User: An exposed tyrosine sits on a strand of the target, ferredoxin:thioredoxin reductase. How does this 75-residue minibinder meet it?

Target: MIQDKSIEILITELKSDATKSGYNINSDEELVYDLAGGLLVNRERYGYQFCPCKLSEGSVEKDMDLICPCDYRDMDLDEYGTCYCGLYVSAKVLQSKSQVKPIPDRRKKSKDNKVIKISGLKSSYPIWRCKVCGYLCARNTPPEKCPICKTQRERFEEFN

Starting binder: QKQRVYIDISNLTAEEVVELVREVIKKYKKEGIEIESIIFVDPSGKPIAVAYVPKEVEEVTGEVDEKGKLKVKLN

Computed backbone of the complex, before any changes:
Amino acid sequence: MIQDKSIEILITELKSDATKSGYNINSDEELVYDLAGGLLVNRERYGYQFCPCKLSEGSVEKDMDLICPCDYRDMDLDEYGTCYCGLYVSAKVLQSKSQVKPIPDRRKKSKDNKVIKISGLKSSYPIWRCKVCGYLCARNTPPEKCPICKTQRERFEEFN
Amino acid sequence: QKQRVYIDISNLTAEEVVELVREVIKKYKKEGIEIESIIFVDPSGKPIAVAYVPKEVEEVTGEVDEKGKLKVKLN
């Protein structure tokens, strides 16, 4: 069961992430609450937070484009002033407090990726592996808890 | 039985991610573990990219798109 506290925490995170990246969350608090609840239901059922208004294809591999914030957000914001579910809105929509109307579903499997070659610019870190679930990270020390399985730092081993 | 492997790409360049993927493939093959896919995550564990792993991996490449999003390809 999804708790109100968990939904409020997610909303706080969504607002913080949006502000840091230059996006706006819809001011309709009831809608945002319902959408955040839907994201948490999806996370609980499927293991990842994909758009609550779109149909899952049954796996994270097939649904990468739907993970919130989804691949379609920017184009939908540019064209319609809102993302498909209404969670994100343009500054114009936010200022006018216009009601968000349904927009067409733009989803198609993406095959277009432009390549930008990047030279390695960071120094190496030790690689740690979670003994429980196999999560790998590059850090000076392992995380306090595994972000995948929530086990304790002591269950990490250096990956070599 | 095939497994998902989760890799947090924080603190890694694209080149380092590719090298880590190669090391994971090599080590898991020696341990008899088949990998279905590699899920790239941020520090909170949120999936940000995926690569399917073929039975025989001959090449691992990494690309960054115009929005800065990492793509890793296994052939």

Model: The binder's first strand pairs with the target's backbone at Leu136, beside that tyrosine, Tyr135, while its helix lies against target Ile127 and Phe159. All structures here, and all verdicts on whether binding rises, falls or holds, are computed rather than measured.

User: The first trial makes the binder mutations p.Ile7Val and p.Glu36Tyr. Strand residue Ile7 rests on target Leu136, and loop residue Glu36 lies near target Glu61. Is predicted binding lower or higher?

Model: Essentially the same, so the start remains the current lead. Val7 still meets Leu136, and Tyr36 leans on Glu61. Removing that like-charge pairing brings no evident gain.

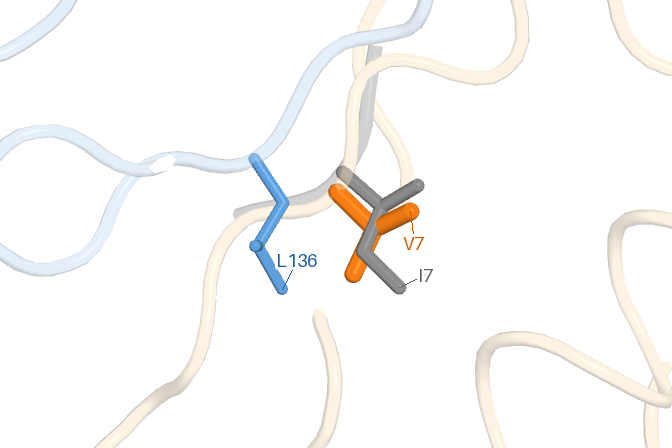
The p.Ile7Val site by target Leu136, with the old side chain gray, the new one orange and target residues blue. Throughout, dashed lines are the polar contacts of just the one model drawn; the description keeps to bonds found in a majority of the models.

User: Ser37, on the second strand, hydrogen-bonds to target Glu61. Does p.Ser37Glu make the binder less effective?

Model: No, it is predicted to be more effective and becomes the current lead. Glu37 only grazes target Tyr48, but binder Glu19 gains target Leu121, binder Glu59 forms a salt bridge with target Lys117, and binder Lys27 escapes target Arg129. Repulsion from Glu61 may encourage this better arrangement.

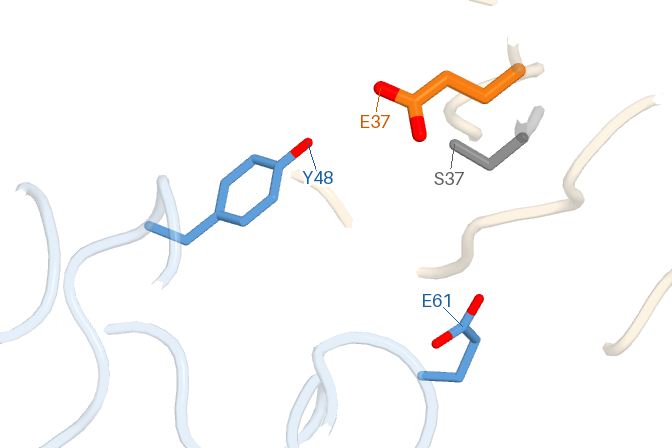
p.Ser37Glu with target Tyr48 and Glu61.

User: Helix residue Glu23 brushes target Phe159, and loop residue Ser44 brushes target Pro147. Would you expect p.Glu23Asp with p.Ser44Gly to destabilise the complex?

Model: No, stability likely holds, and the lead stays. The pose shifts, but both contacts remain marginal, which may explain the tolerance.

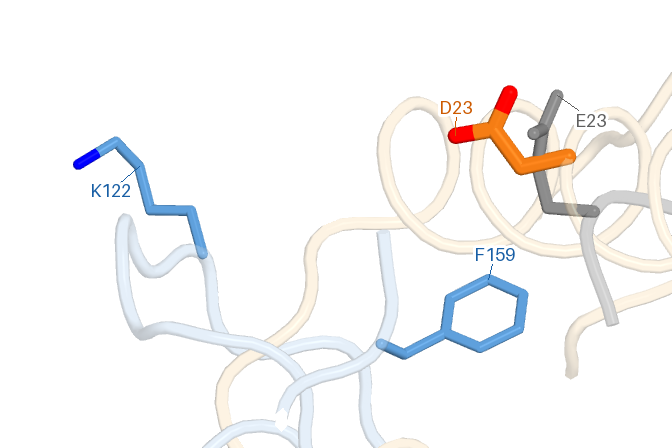
p.Glu23Asp with target Lys122 and Phe159.

User: Loop residue Glu66 just reaches target Lys111. How's binding affected by p.Glu66Gln?

Model: It isn't, really, in the prediction. Gln66 has no lasting contact, so this charge seems dispensable. The lead is unchanged.

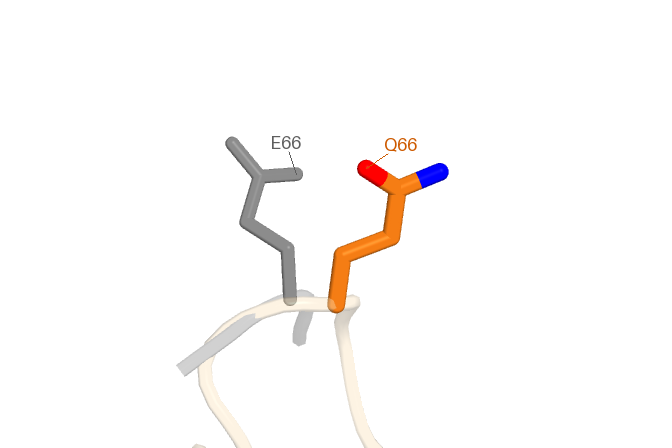
p.Glu66Gln, with no target residue close enough to draw.

User: Loop residue Gly45 skims target Pro147 and Ile148. Does p.Gly45Val weaken or strengthen the association?

Model: It greatly weakens the modelled association and is dropped. The binder docks differently, with Val45 grazing target Tyr46. The loop probably needs glycine's small size or backbone freedom.

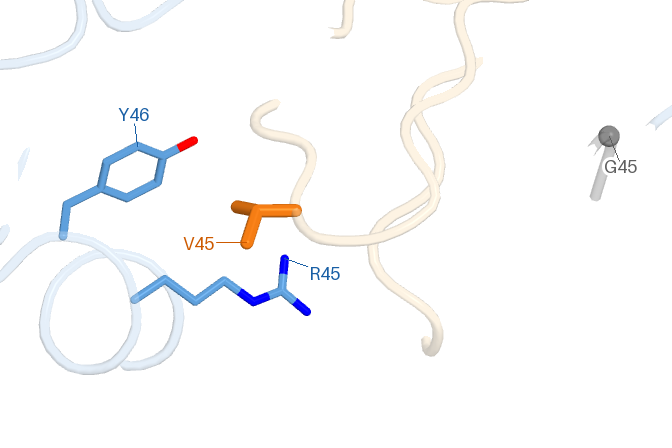
p.Gly45Val with target Arg45 and Tyr46.

User: Helix residue Leu20 sits against target Ile127 and Phe159, and strand residue Ile48 brushes target Met64. Would p.Leu20Val with p.Ile48Glu be preferred over the current lead?

Model: No, the lead is predicted to bind better. Val20 scarcely reaches target Ile127 and Leu136, while Glu48 still brushes Met64. Valine may fit this hydrophobic patch poorly, or the new charge may unsettle the binder's sheet.

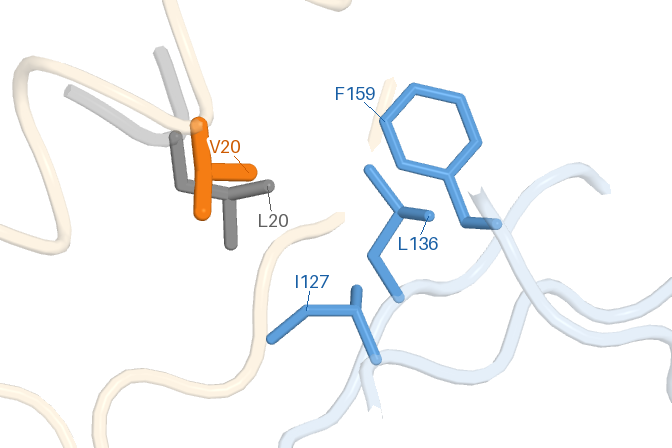
p.Leu20Val with target Ile127, Leu136 and Phe159.

User: Loop residue Asn11 rests on target Tyr125 and hydrogen-bonds to the target backbone at Ala138; helix residue Val24 contacts target Phe159. Is binding lower or higher after p.Asn11Asp and p.Val24Leu?

Model: Far lower by prediction, with no reliable placement for the binder, so both are discarded. Aspartate loses asparagine's hydrogen-bond donor, and leucine could crowd Phe159. Either might be responsible.

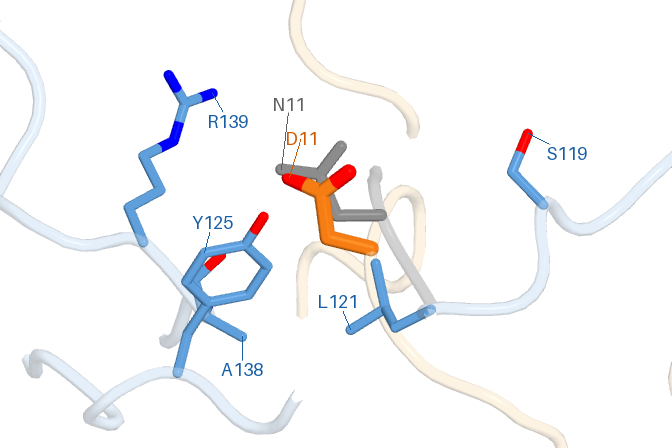
p.Asn11Asp with target residues including Tyr125 and Ala138.

User: On the helix, Arg22 hydrogen-bonds to the backbone of target Ile118, while Lys27 contacts target Phe159 and the backbone of Asn160. Do p.Arg22Lys and p.Lys27Arg make the binder less effective?

Model: No, it is predicted to be equally effective, and the lead stands. Lys22 brushes Ile118 and Arg27 keeps Phe159. The lost hydrogen bonds appear to matter little.

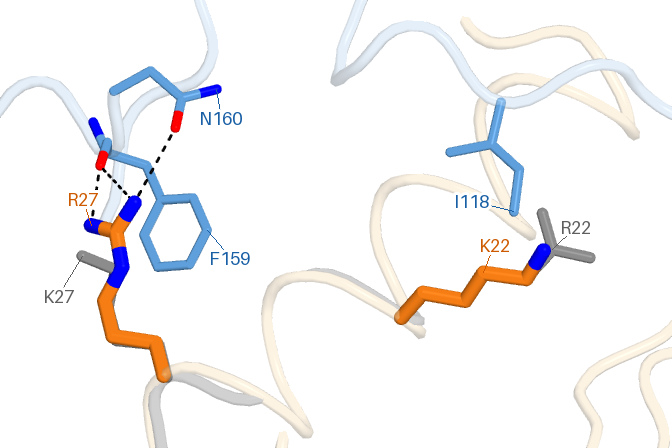
p.Lys27Arg and p.Arg22Lys with target Ile118, Phe159 and Asn160.

User: Tyr6 pairs with the backbone of target Leu136 and covers target Tyr135 and Ile148; helix residue Glu16 lies against target Lys122 and Ser123. Would you expect p.Tyr6Thr with p.Glu16Thr to destabilise the complex?

Model: Yes, that is the prediction, so neither is kept. Thr6 retains its partners, but Thr16 hardly reaches its own, and the pose shifts. Both smaller side chains plausibly bury less surface.

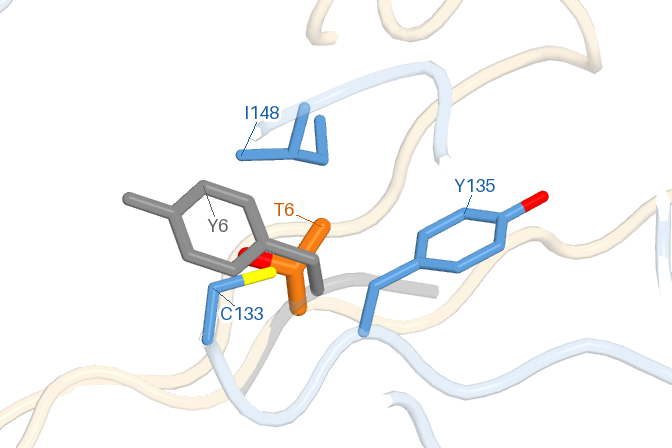
p.Tyr6Thr with target Cys133, Tyr135 and Ile148.

User: Loop residue Leu12 touches target Ala138, and Lys27 still contacts target Phe159 and Asn160. How's binding affected by p.Leu12Phe with p.Lys27Glu?

Model: Positively, in the model, making this the current lead. Phe12 spans target Ile127, Cys137 and Ala138. The pose shifts: binder Glu23 and Glu27 meet target Ile118, and binder Tyr28 and Glu31 meet target Ile116. The ring may fill a hydrophobic hollow while the acid suits a lysine-rich target loop, though their shares can't be separated.

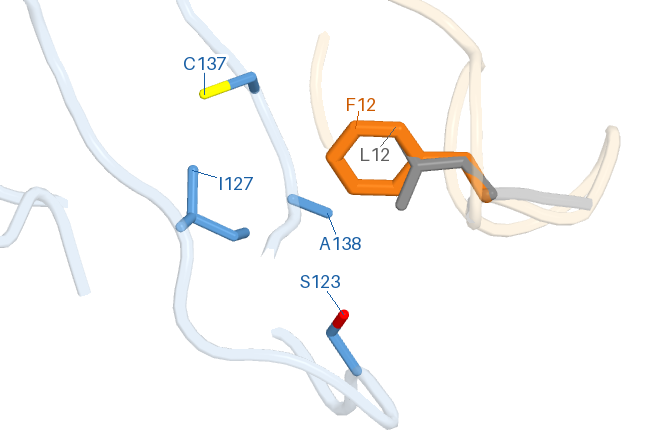
p.Leu12Phe with target Ser123, Ile127, Cys137 and Ala138.

User: Strand residue Asp8 hydrogen-bonds to target Tyr135, touches Cys137 and pairs with Leu136. Helix residue Tyr28 contacts target Ile116 and Phe159 and hydrogen-bonds to Arg129. Do p.Asp8Met and p.Tyr28His weaken or strengthen the association?

Model: They weaken it severely in the prediction, leaving no trustworthy pose, and are dropped. Methionine can't replace aspartate's hydrogen bond, and histidine lacks tyrosine's reach, so two anchors may be lost together.

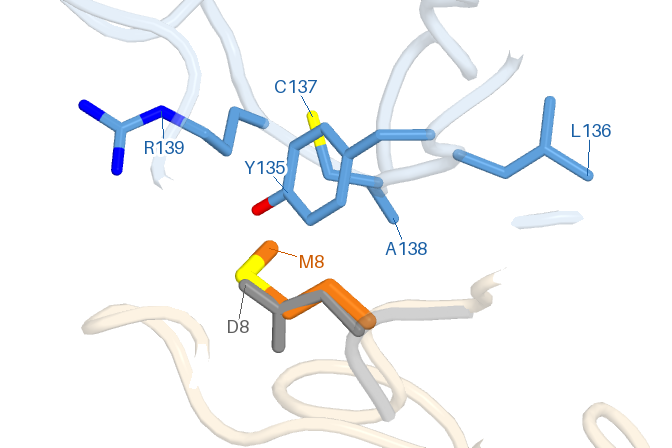
p.Asp8Met with the target stretch from Tyr135 to Arg139.

User: Helix residues Glu19 and Leu20 both touch target Leu121, and Leu20 also meets Phe159. Would p.Glu19Tyr with p.Leu20Tyr be preferred?

Model: No, the current lead is expected to bind far better. Tyr19 finds no stable partner, Tyr20 settles on target Ile127 and Phe159, and contacts with target Ile116 and Ile118 are lost. The bulky rings may displace the helix.

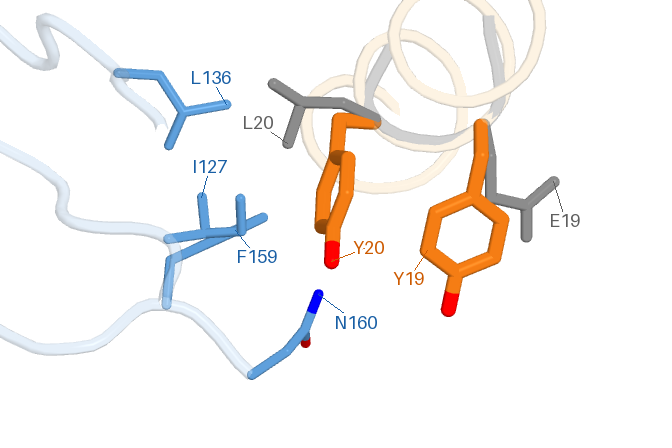
p.Leu20Tyr and p.Glu19Tyr with target Ile127, Leu136, Phe159 and Asn160.

User: Glu23 now rests on target Ile118, and Ser44 brushes target Pro147. Is binding lower or higher after p.Glu23Phe and p.Ser44Tyr?

Model: Predicted lower, so the lead stays. Phe23 turns to target Phe159 and Asn160, and Tyr44 reaches target Val100 and Pro102. These contacts seem to draw the binder away from target Ile116 and Ile118.

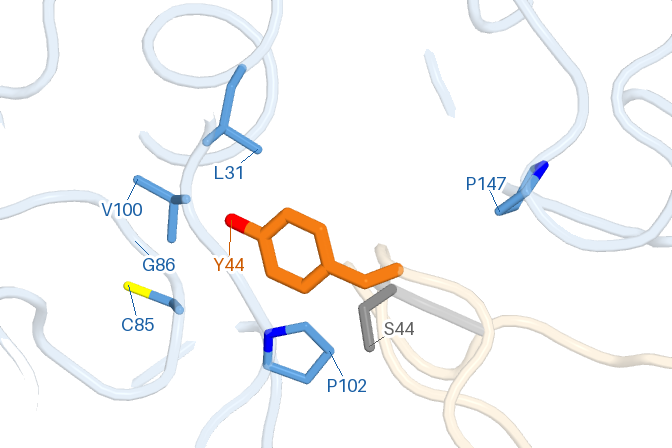
p.Ser44Tyr with target residues including Val100, Pro102 and Pro147.

User: Strand residues Tyr6 and Val41 both lie against target Tyr135. Do p.Tyr6Asn and p.Val41Met make the binder less effective?

Model: Yes, by prediction, and they are set aside. Asn6 keeps the backbone pairing and target Ile148 but loses Tyr135, while Met41 touches both side chains. Together with the threonine variant, this suggests position 6 favors a ring, though neither trial isolates it.

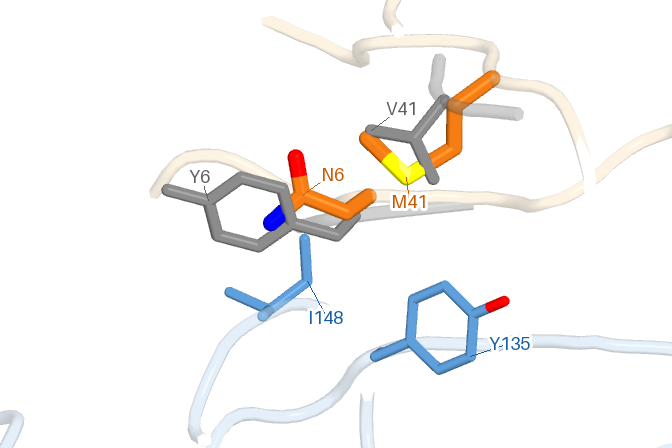
p.Tyr6Asn and p.Val41Met with target Tyr135 and Ile148.

User: Glu19 leans on target Leu121. Would you expect p.Glu19Ile to destabilise the complex?

Model: Yes, it is likely destabilised, so Glu19 stays. Ile19 still touches Leu121, but the pose shifts, and binder Glu27 and Tyr28 lose hydrophobic partners. Glutamate's charge may help position the helix.

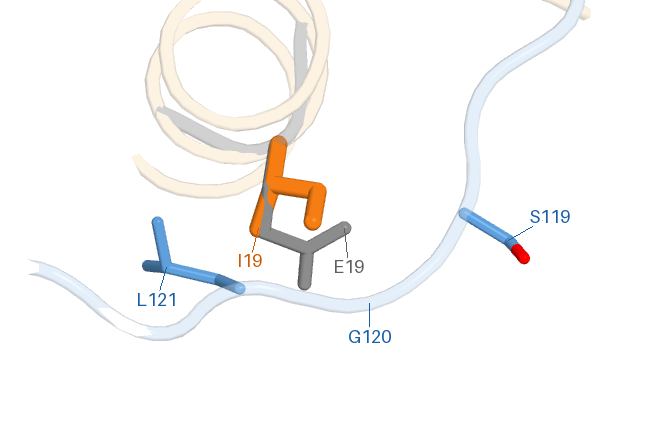
p.Glu19Ile with target Ser119, Gly120 and Leu121.

User: Phe12 spans target Ile127, Cys137 and Ala138, while loop residue Pro54 has no regular contact. How's binding affected by p.Phe12Leu with p.Pro54Glu?

Model: Very negatively, in the model, and the lead holds. Leu12 keeps only Ala138, Glu54 stays clear, and the helix slips off target Ile116 and loses its Glu23 and Glu27 contacts with target Ile118. This supports a role for the ring, although losing proline could also disturb the fold.

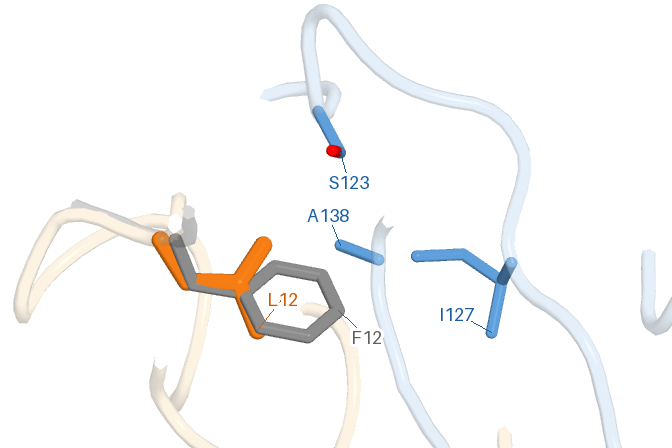
p.Phe12Leu with target Ser123, Ile127 and Ala138.

User: Glu19 touches target Leu121, and Glu27 touches target Ile118. Do p.Glu19Met and p.Glu27Leu weaken or strengthen the association?

Model: They are predicted to weaken it and aren't kept. Met19 retains Leu121, but Leu27 moves to target Phe159, and binder Tyr28 loses target Ile116 and Arg129. Removing the acids may loosen alignment with the basic loop.

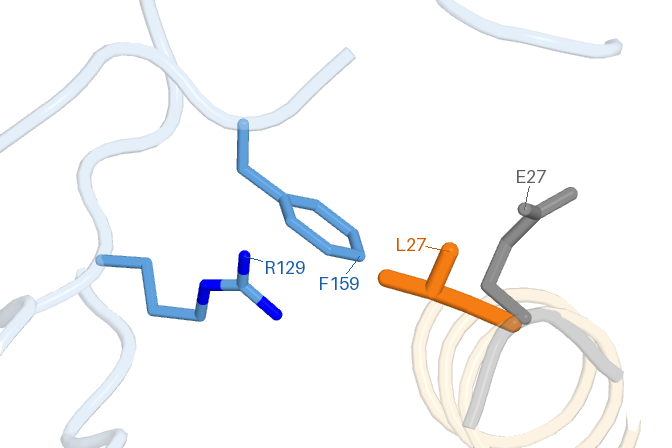
p.Glu27Leu with target Arg129 and Phe159.

User: Again at Glu19, beside target Leu121, would p.Glu19Val be preferred over the current lead?

Model: No, the lead has better predicted binding. Val19 keeps Leu121, yet contacts with target Ile116 and Ile118 go. Every variant at position 19 shifts the pose, which points to the missing charge more than to size.

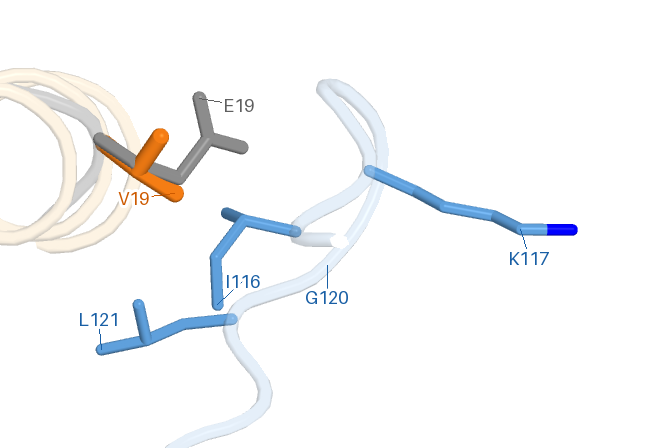
p.Glu19Val with target Ile116, Lys117, Gly120 and Leu121.

User: Glu16 only skims the target loop from Leu121 to Ser124, and Glu23 rests on target Ile118. Is binding lower or higher after p.Glu16Gln and p.Glu23Leu?

Model: Predicted higher, and both are carried forward. Gln16 meets Leu121 and hydrogen-bonds to the backbone of target Lys122, while Leu23 bridges Ile118 and Leu121. An amide donor and a fitted hydrophobic side chain could each contribute.

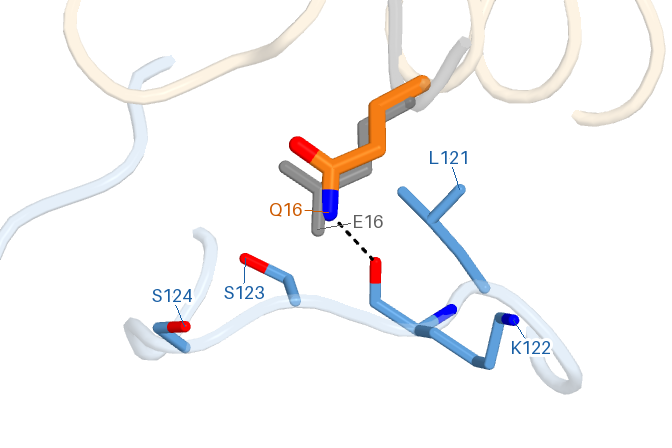
p.Glu16Gln with target Leu121, Lys122, Ser123 and Ser124.

User: Which design is best overall, and what does this target want?

Model: That last one, with p.Leu12Phe, p.Glu16Gln, p.Glu23Leu, p.Lys27Glu and p.Ser37Glu. It is predicted to bind far better than the start, with a confidently modelled interface.

Final binder: QKQRVYIDISNFTAEQVVELVRLVIKEYKKEGIEIEEIIFVDPSGKPIAVAYVPKEVEEVTGEVDEKGKLKVKLN

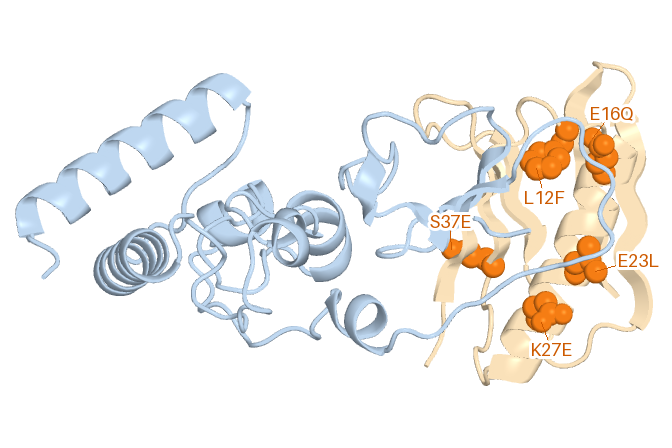
The final complex, with the target pale blue, the binder pale orange and side chains that differ from the start as orange spheres.

The predictions favor a binder strand paired with target Leu136, with aromatic Tyr6 and hydrogen-bonding Asp8 against target Tyr135. The following binder loop does best with Asn11 bonding to target Ala138 and Phe12 reaching target Ile127.

Along the helix, they favor Gln16 for the target backbone, and aliphatic Leu20, Leu23 and Val24 for target Leu121, Ile118 and Phe159. Binder Tyr28 links target Ile116, Phe159 and Arg129, while binder Glu19, Glu27 and Glu31 face the lysine-rich loop. Glu37 helps, apparently indirectly. Many of these preferences rest on paired mutations.

The predictions argue against hydrophobic replacements for binder Glu19, valine at Gly45, shrinking positions 6 or 12, and rings at 20 or 23. Extra hydrophobic contact seems unhelpful here when it pulls the helix off the target's Ile116 and Ile118.